Target, a DUF306 domain-containing protein from Paracoccaceae: MKRPLLACLILLAACQSDGPTLAQEWVLQAKGARPVTLDLREPGRAAGQAPCNRWFATVEGTLPAFRLSGIGATRMACPDLAAETAFLATLSRVTRAQVQEGMLVLEGPGGEMLQFLPKTP

Starting binder, a 124-residue nanobody: QVQLVESGGGSVQAGGSLRLSCAASGSISSINAMAWFRQAPGKGREGVAVIEVAIKYADAVKGRFTISQDNAKNTLYLQMNSLKPEDTAMYYCAAAKDFVVNNFALLRRKIDYWGQGTQVTVSS

Co-folded model of the target and the binder:
Amino acid sequence: MKRPLLACLILLAACQSDGPTLAQEWVLQAKGARPVTLDLREPGRAAGQAPCNRWFATVEGTLPAFRLSGIGATRMACPDLAAETAFLATLSRVTRAQVQEGMLVLEGPGGEMLQFLPKTP
Amino acid sequence: QVQLVESGGGSVQAGGSLRLSCAASGSISSINAMAWFRQAPGKGREGVAVIEVAIKYADAVKGRFTISQDNAKNTLYLQMNSLKPEDTAMYYCAAAKDFVVNNFALLRRKIDYWGQGTQVTVSS
């Protein structure tokens, strides 16, 4: 039957990861000139570049549940600190993640979304 | 001094699509958030979508509208799909110097610049 076989092939292809996977580097799609990044290549860990500082956290949950705990950052002052504070605060509220059409979307309970594209398409 | 000029409004039938544009000029480097608001006759001005470090949509438009921007052209967009008669309103581009929380009521109070608006009319 074509539909069951196609569904199995789709699932196997997704497991084979020919498309986007969570475990890669991501770039935030936001207003601003500087790249803001999220690196998920190490299991259970998140790290990246915030507007001013490097940041890091522990990843918890199984998709679509996704939470960052222990969020820390280096302490460099720069003109973009307000944007960094907003980014890190939003990260602390994220409860869900999904990959849609090559884009990673992190969502908080208030409906705010952080949208990321692969750093290297 | 920032100027915001909307375009792309018009009349469409329910189920149709429109794309709004907002050209920003002037001291735009001071802007940290941009948004679309709308106002139906006799109603208050309500938030539709905002983009800053994060994106947020009003519940009524989530899944149908997409906010985006082209930083090279200093232009904000609102793609409006699956339009409903309830979407009929004057649509305003808005910009804020300060970062705002993802609360449209607070955002509205912090808007520093408003456009003149562009009318969207959706007929059934």
């Amino acid at each position: 039957m074509k539909r069951p076989l196609l569904a199995c092939l789709i699932l196997l292809a997704a497991c084979q990861s020919d498309g986007p996977t969570l475990a890669q580097e991501w770039v935030l799609q936001a207003k601003g000139a500087r790249p803001v990044t999220l690196d998920l290549r190490e299991p259970g860990r998140a790290a990246g570049q915030a507007p001013c500082n490097r940041w890091f956290a522990t990843v918890e949950g199984t998709l679509p549940a996704f939470r960052l705990s222990g969020i820390g950052a280096t302490r460099m002052a720069c003109p973009d600190l307000a944007a960094e504070t907003a980014f890190l605060a939003t990260l602390s509220r994220v409860t869900r993640a999904q990959v849609q059409e090559g884009m990673l979307v992190l969502e908080g309970p208030g409906g705010e979304m952080l949208q990321f594209l692969p750093k290297t398409p | 001094q920032v100027q915001l000029v909307e375009s792309g409004g018009g009349s469409v039938q329910a189920g149709g699509s429109l794309r709004l544009s907002c050209a920003a000029s002037g001291s735009i480097s001071s802007i940290n958030a941009m948004a679309w608001f709308r106002q139906a006759p006799g109603k208050g001005r309500e938030g539709v979508a905002v983009i800053e470090v994060a994106i947020k949509y009003a519940d009524a438009v989530k899944g149908r509208f997409t906010i985006s921007q082209d930083n090279a052209k200093n232009t904000l967009y609102l793609q409006m799909n699956s339009l409903k008669p309830e979407d009929t309103a004057m649509y305003y581009c808005a910009a804020a110097k300060d970062f705002v929380v993802n609360n449209f009521a607070l955002l509205r109070r912090k808007i520093d610049y408003w456009g003149q608006g562009t009318q969207v009319t959706v007929s059934s």

The site comprised a target strand carrying M113 and Q115, a loop around K31, and a helix bearing A86 and F87. In the starting binder's CDR2, I55 paired its backbone with M113, Y57 lay against that methionine, E52 made a backbone hydrogen bond with K31, and V53 rested on the helix, as did F99 of CDR3. Framework residue K62 formed a salt bridge with target E107.

Residues are numbered sequentially along each chain, not by an antibody scheme. All structures and outcomes were computed, not measured.

## Mutant 1: I31A+I55V

I31A+I55V strengthened predicted binding to the target. Alanine gave up most of the isoleucine's contact with target K31. Valine kept the backbone hydrogen bond with target M113 and packed against both M113 and Q115. Binder Y57 and the I67 backbone gained hydrogen bonds to Q115, and binder N71 gained one to the target's A30 backbone.

Valine keeps isoleucine's strand-friendly branching with one carbon fewer, which may have let its neighbours settle closer. Both substitutions were carried forward.

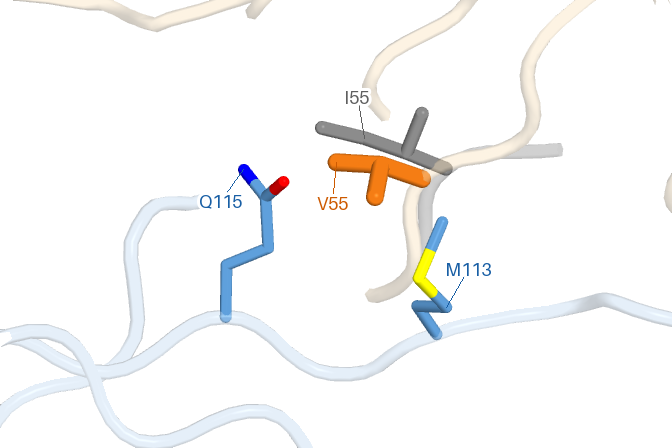
I55V beside target M113 and Q115, with the old side chain gray, the new one orange and target residues blue. Each close-up shows one of several predicted models, with close polar atoms joined by dashes; some don't hold up in repeat predictions, and the text doesn't count them.

## Mutant 2: I28T+Y57W

I28T+Y57W made for a far worse predicted binder than the best design so far. Threonine added hydrogen bonds to target K31, but tryptophan only grazed target M113 and Q115, where tyrosine had packed and hydrogen-bonded. Binder V55 also lost its packing on M113, and I67 its bond to Q115. The larger ring probably fitted poorly against the strand.

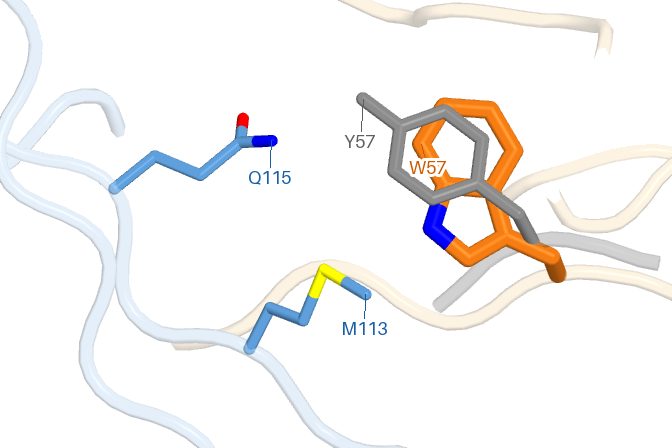
Y57W beside target M113 and Q115.

## Mutant 3: A31E+F99V

Following A31E+F99V, modelled binding was essentially unaltered. Glutamate made no salt bridge with target K31, despite their opposite charges. Valine lost the phenylalanine's contact with target A86, while binder S30 gained a backbone bond with target G32. Either the changes offset each other or the ring at 99 mattered little. Neither substitution was kept.

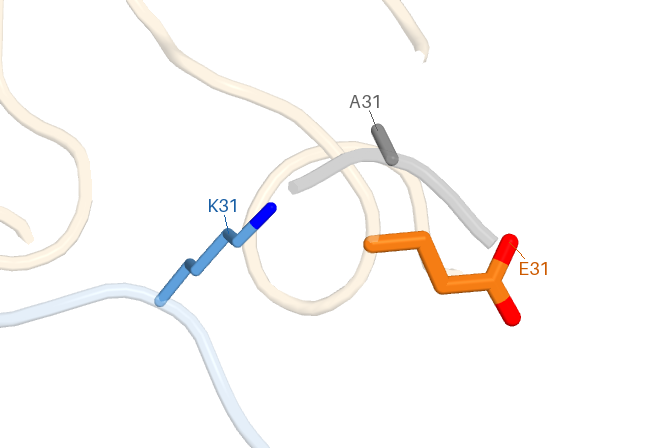
A31E beside target K31.

## Mutant 4: S29R+N102R

Consider S29R+N102R, which hurt predicted binding. Binder position 29 stayed at the fringe of target K31. In CDR3, R102 formed a salt bridge with target E112 but also came near the positively charged target R93. Repulsion may have outweighed the new pairing, since a charge feels all its neighbours.

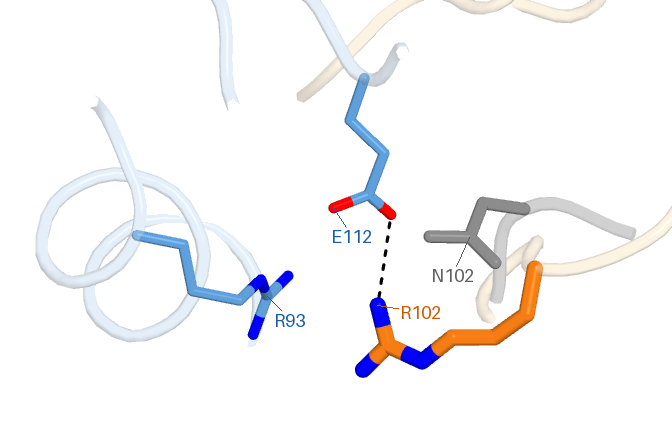
N102R with target R93 and E112.

## Mutant 5: A54W+N102L

A54W+N102L greatly weakened computed binding. Binder A54 had lightly brushed target T90, M113 and L114, whereas both new side chains packed against target E112. Crowding a carboxylate with hydrophobic groups can deprive it of water without supplying a partner. That is a possible cause, though no lost contact accounted for the drop.

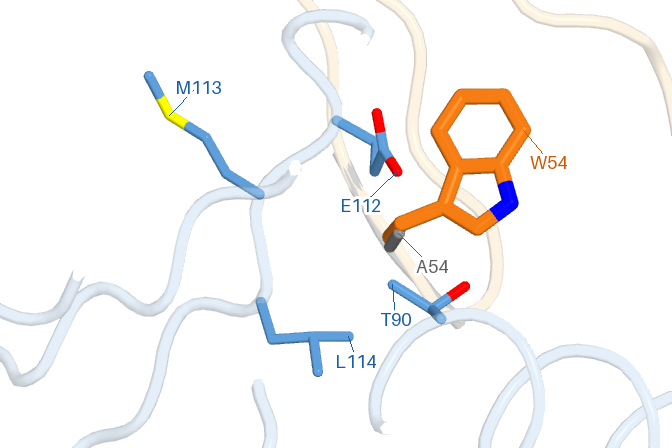
A54W among target T90, E112, M113 and L114.

## Mutant 6: V53F+V55T

Against the target, V53F+V55T made for a much worse binder in the predictions. Phenylalanine extended the helix contact to target T90. Threonine kept the backbone pairing but traded valine's packing on target M113 and Q115 for a hydrogen bond to Q115. Binder Y57 lost its own bond to Q115, and binder K62 its salt bridge. Threonine is shaped much like valine, so its polarity may have been the problem, although the bulk at 53 could also have contributed.

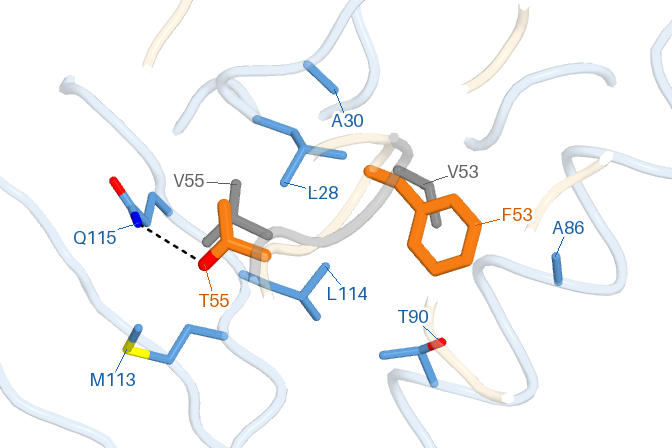
V53F+V55T with target residues including A86, T90, M113 and Q115.

## Mutant 7: V55I

Following V55I, predicted binding was reduced. Restoring isoleucine preserved the backbone bond with target M113 but removed the packing on it. The hydrogen bonds that binder Y57, I67 and N71 had gained in mutant 1 also disappeared. This reversion isolated valine's contribution: a single extra carbon was enough to disturb contacts well beyond its own position.

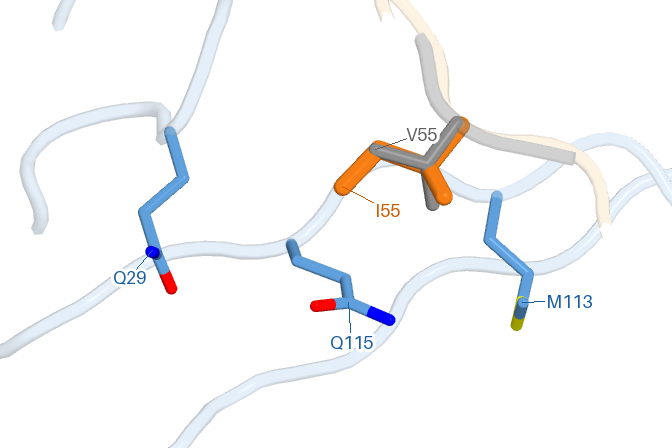
V55I beside target Q29, M113 and Q115.

## Mutant 8: Y57R

Next came Y57R, which hurt modelled binding. Arginine still lay against target M113 but did not reproduce tyrosine's hydrogen bond to Q115, and binder K62 lost its salt bridge with target E107. A flexible, charged chain was apparently a poor stand-in for a rigid ring that held a hydroxyl in place.

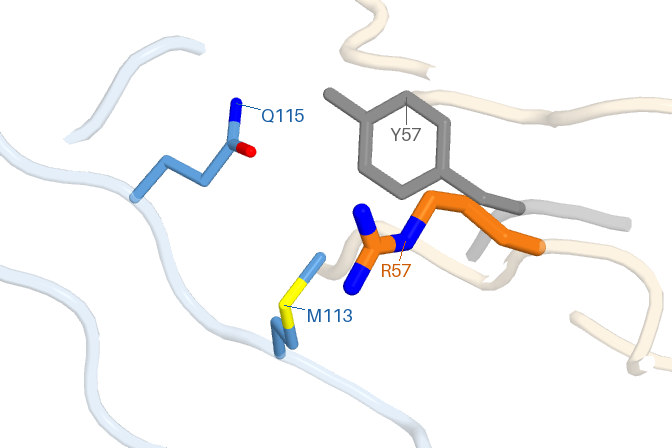
Y57R beside target M113 and Q115.

## Mutant 9: V55T+Y57W

V55T+Y57W sharply weakened predicted binding. The binder could not be placed reliably on the target, so no new contacts could be interpreted. Both replaced residues had gripped target M113 and Q115, and altering them together plausibly undermined that anchor.

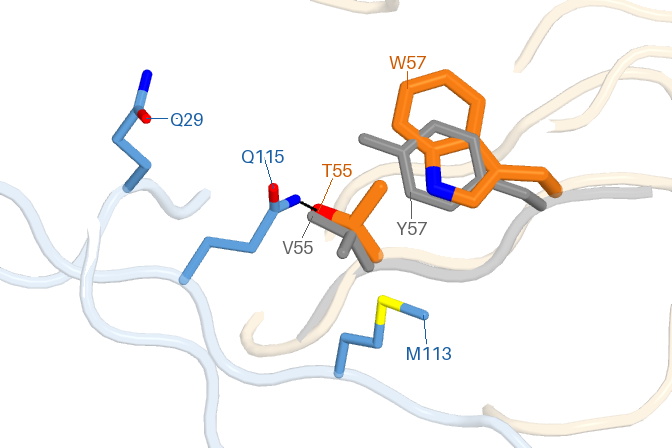
V55T+Y57W with target Q29, M113 and Q115.

## Mutant 10: I28D+Y57S

I28D+Y57S was predicted to make a worse binder. Aspartate found no lasting contact, even though the isoleucine had been near target K31. Serine made none either, and the links from binder K62 to target E107 and binder I67 to target Q115 were lost. Serine has a hydroxyl, but presumably lacked tyrosine's reach and packing surface.

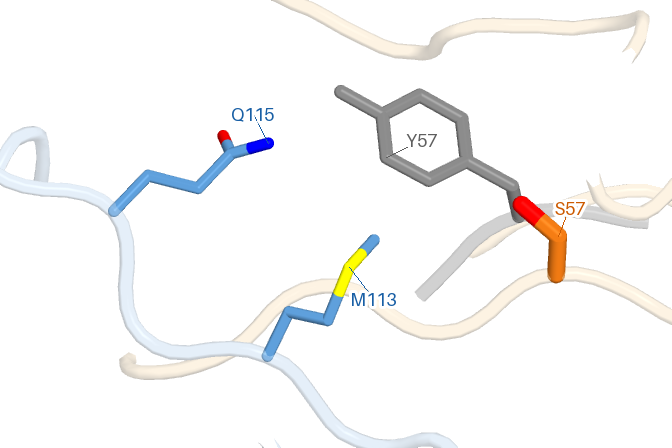
Y57S with target M113 and Q115.

## Mutant 11: V53F+Y57I

Following V53F+Y57I, computed binding was reduced. Phenylalanine added target L28, P51 and A83 to the residues valine had touched. Isoleucine at 57, however, made no steady contact, binder V55 stopped packing against target Q115, and binder K62 lost its salt bridge. Broader hydrophobic contact around the helix did not seem to repay the losses along the strand.

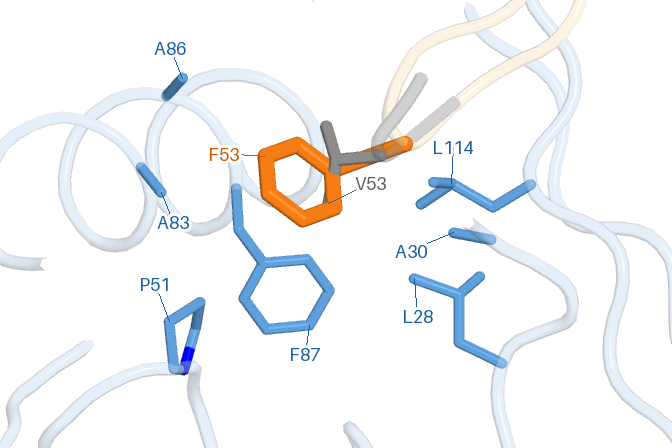
V53F with target residues including L28, P51, A83, A86 and F87.

## Mutant 12: K56H+F99V

Take K56H+F99V, which hurt predicted binding. Histidine packed against target G111 and hydrogen-bonded to its backbone, where lysine had only skimmed the loop. Valine at 99 again left the helix, and binder N71 lost its bond to target A30. F99V had been tolerated in mutant 3, which casts suspicion on histidine, but neither substitution was tested alone.

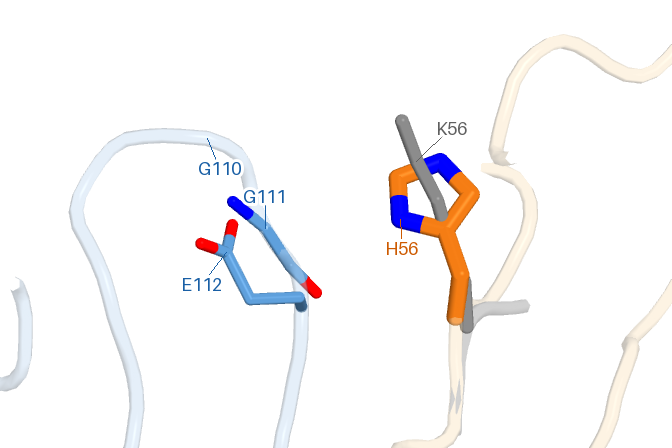
K56H beside target G110, G111 and E112.

## Mutant 13: E52G+V53A

E52G+V53A severely weakened modelled binding. Glycine made a backbone hydrogen bond with target K31, but alanine lost valine's packing against target A86 and F87. Leaving that hydrophobic patch uncovered was a likely cost, and glycine's flexibility may also have loosened CDR2.

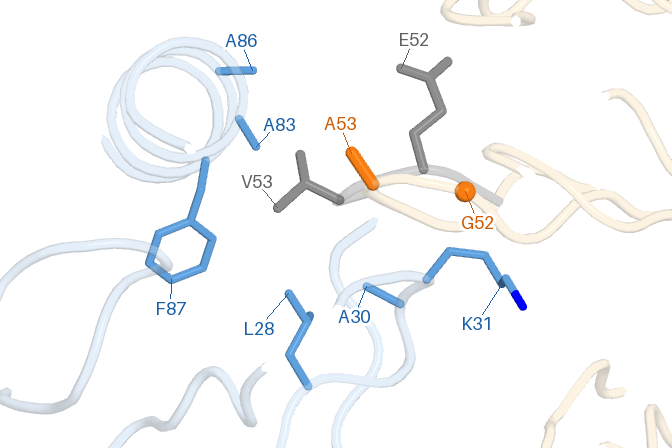
E52G+V53A with target residues including A30, K31, A86 and F87.

## Mutant 14: N32P

Against the target, N32P made for a better predicted binder. Asparagine had made no steady contact, and proline itself only brushed target K31. The gains lay elsewhere: binder S29 formed a backbone hydrogen bond to K31, while binder V53 and F99 picked up target A83 and A82, respectively. Proline restricts the backbone and may have held CDR1 in a suitable shape. It joined I31A+I55V in the best design so far.

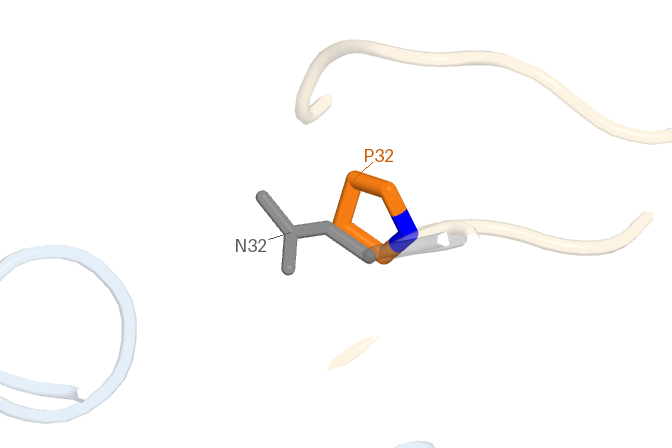
N32P, with no target residue close enough to be drawn.

## Mutant 15: P32K

Following P32K, predicted binding fell. Lysine touched target K31 as lightly as proline had, but the backbone bonds from binder S29 and A31 to K31 vanished, as did a bond from binder K56 to target G110. This supported the idea that position 32 acted through loop shape, although repulsion between the lysines was also possible.

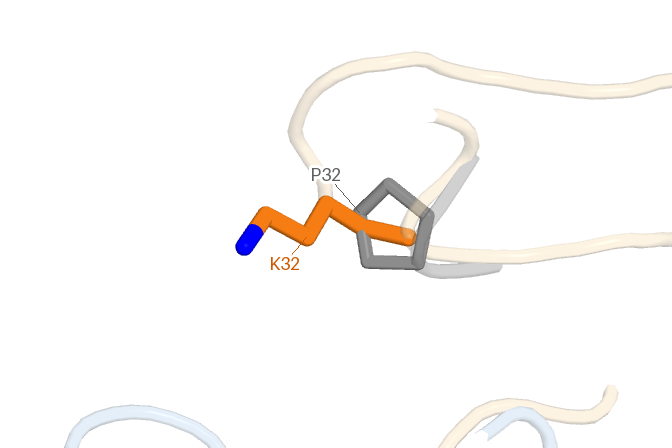
P32K, with no target residue near enough to be shown.

## Mutant 16: A54S+Y57F

Then came A54S+Y57F, which hurt computed binding. Serine gained a hydrogen bond and packing with target E112. Phenylalanine stayed against target M113 but, lacking a hydroxyl, could not bond to Q115. Binder A31 and K56 lost hydrogen bonds too. The result fitted a role for tyrosine's hydroxyl, though serine may have shared the blame.

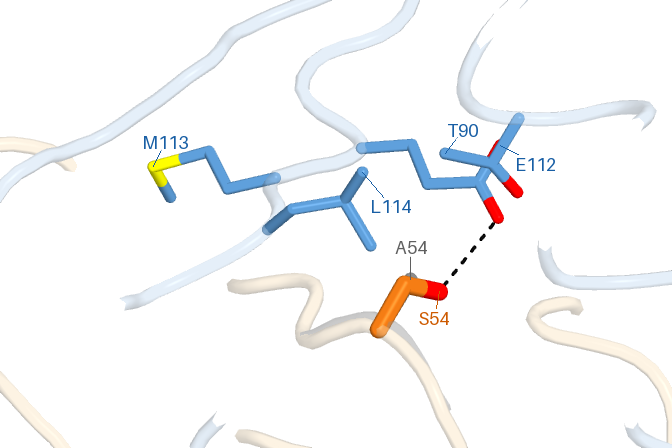
A54S among target T90, E112, M113 and L114.

## Mutant 17: F99P+R109K

F99P+R109K strengthened predicted binding. Proline gave up phenylalanine's packing on target A82 and A83, and binder position 109 had no steady target contact before or after. The contacts did not explain the gain, and neither CDR3 substitution could be credited separately. Both were added to the best design so far.

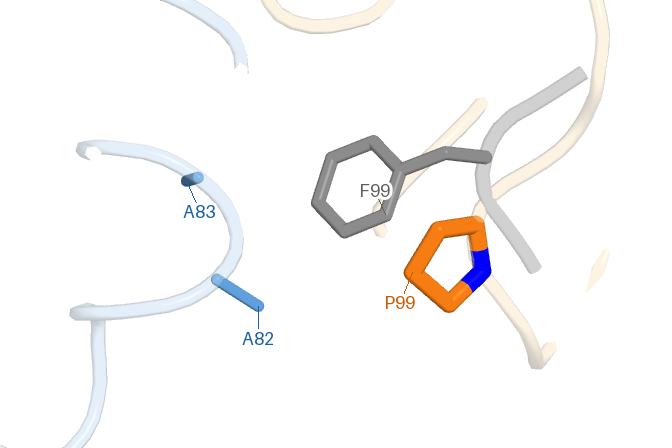
F99P with target A82 and A83.

## Mutant 18: A31N+V55M

A31N+V55M made for a far worse modelled binder. Asparagine engaged target D80 and A83 in place of alanine's backbone bond to target K31. Binder S29 and E52 lost their bonds to K31 as well, and binder I51 came off target A30. Methionine kept the same kinds of strand contact as valine. Losing hold of the target loop probably caused the drop, but either larger side chain could have set that off.

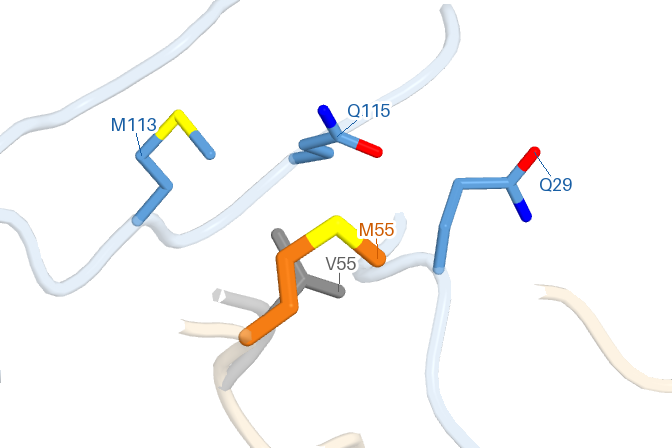
V55M beside target Q29, M113 and Q115.

## What the predictions favored

The best design overall was mutant 17, carrying I31A+N32P+I55V+F99P+R109K. It was predicted to bind far better than the starting nanobody, and its interface was modelled with confidence.

Final sequence: QVQLVESGGGSVQAGGSLRLSCAASGSISSAPAMAWFRQAPGKGREGVAVIEVAVKYADAVKGRFTISQDNAKNTLYLQMNSLKPEDTAMYYCAAAKDPVVNNFALLRKKIDYWGQGTQVTVSS

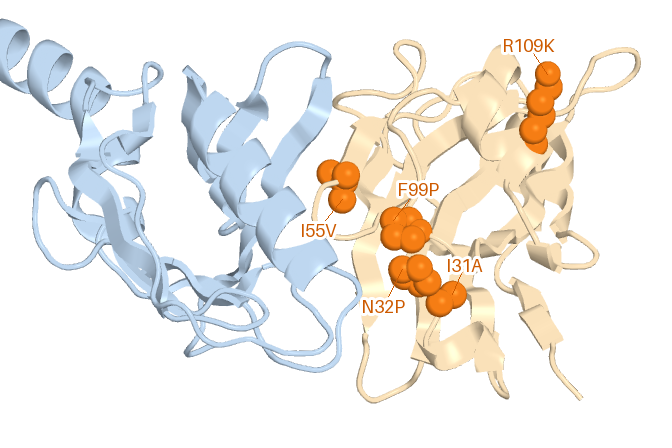
The final complex, with the target pale blue, the binder pale orange and side chains that differ from the start as orange spheres.

Along the target's M113 and Q115, the predictions favored a small, branched hydrophobic residue at binder position 55 and a ring with a hydroxyl at 57, namely valine and tyrosine. Every mutant that replaced either fared worse, though only V55I and Y57R were tested alone. Supporting contacts ran from binder K56 to target G110, and from framework residues K62 and I67 to target E107 and Q115.

Against the target's A86 and F87, the favored residue at binder position 53 was the medium-sized, hydrophobic valine. Both alanine and phenylalanine appeared only in poorer double mutants. The target's K31 loop was held largely through backbone hydrogen bonds involving binder S29, A31, E52 and N71, in a design with a small alanine at 31 and a rigid proline at 32. In CDR3, P99 and K109 were favored together without steady target contact.

The predictions argued against trading these contacts for new ones. Mutants that gained contacts with target E112 all fared worse, as did those with a bulkier residue at binder position 53 or 55. This target favored compact side chains that left the strand pairing, the tyrosine's hydrogen bond and the hold on the loop intact.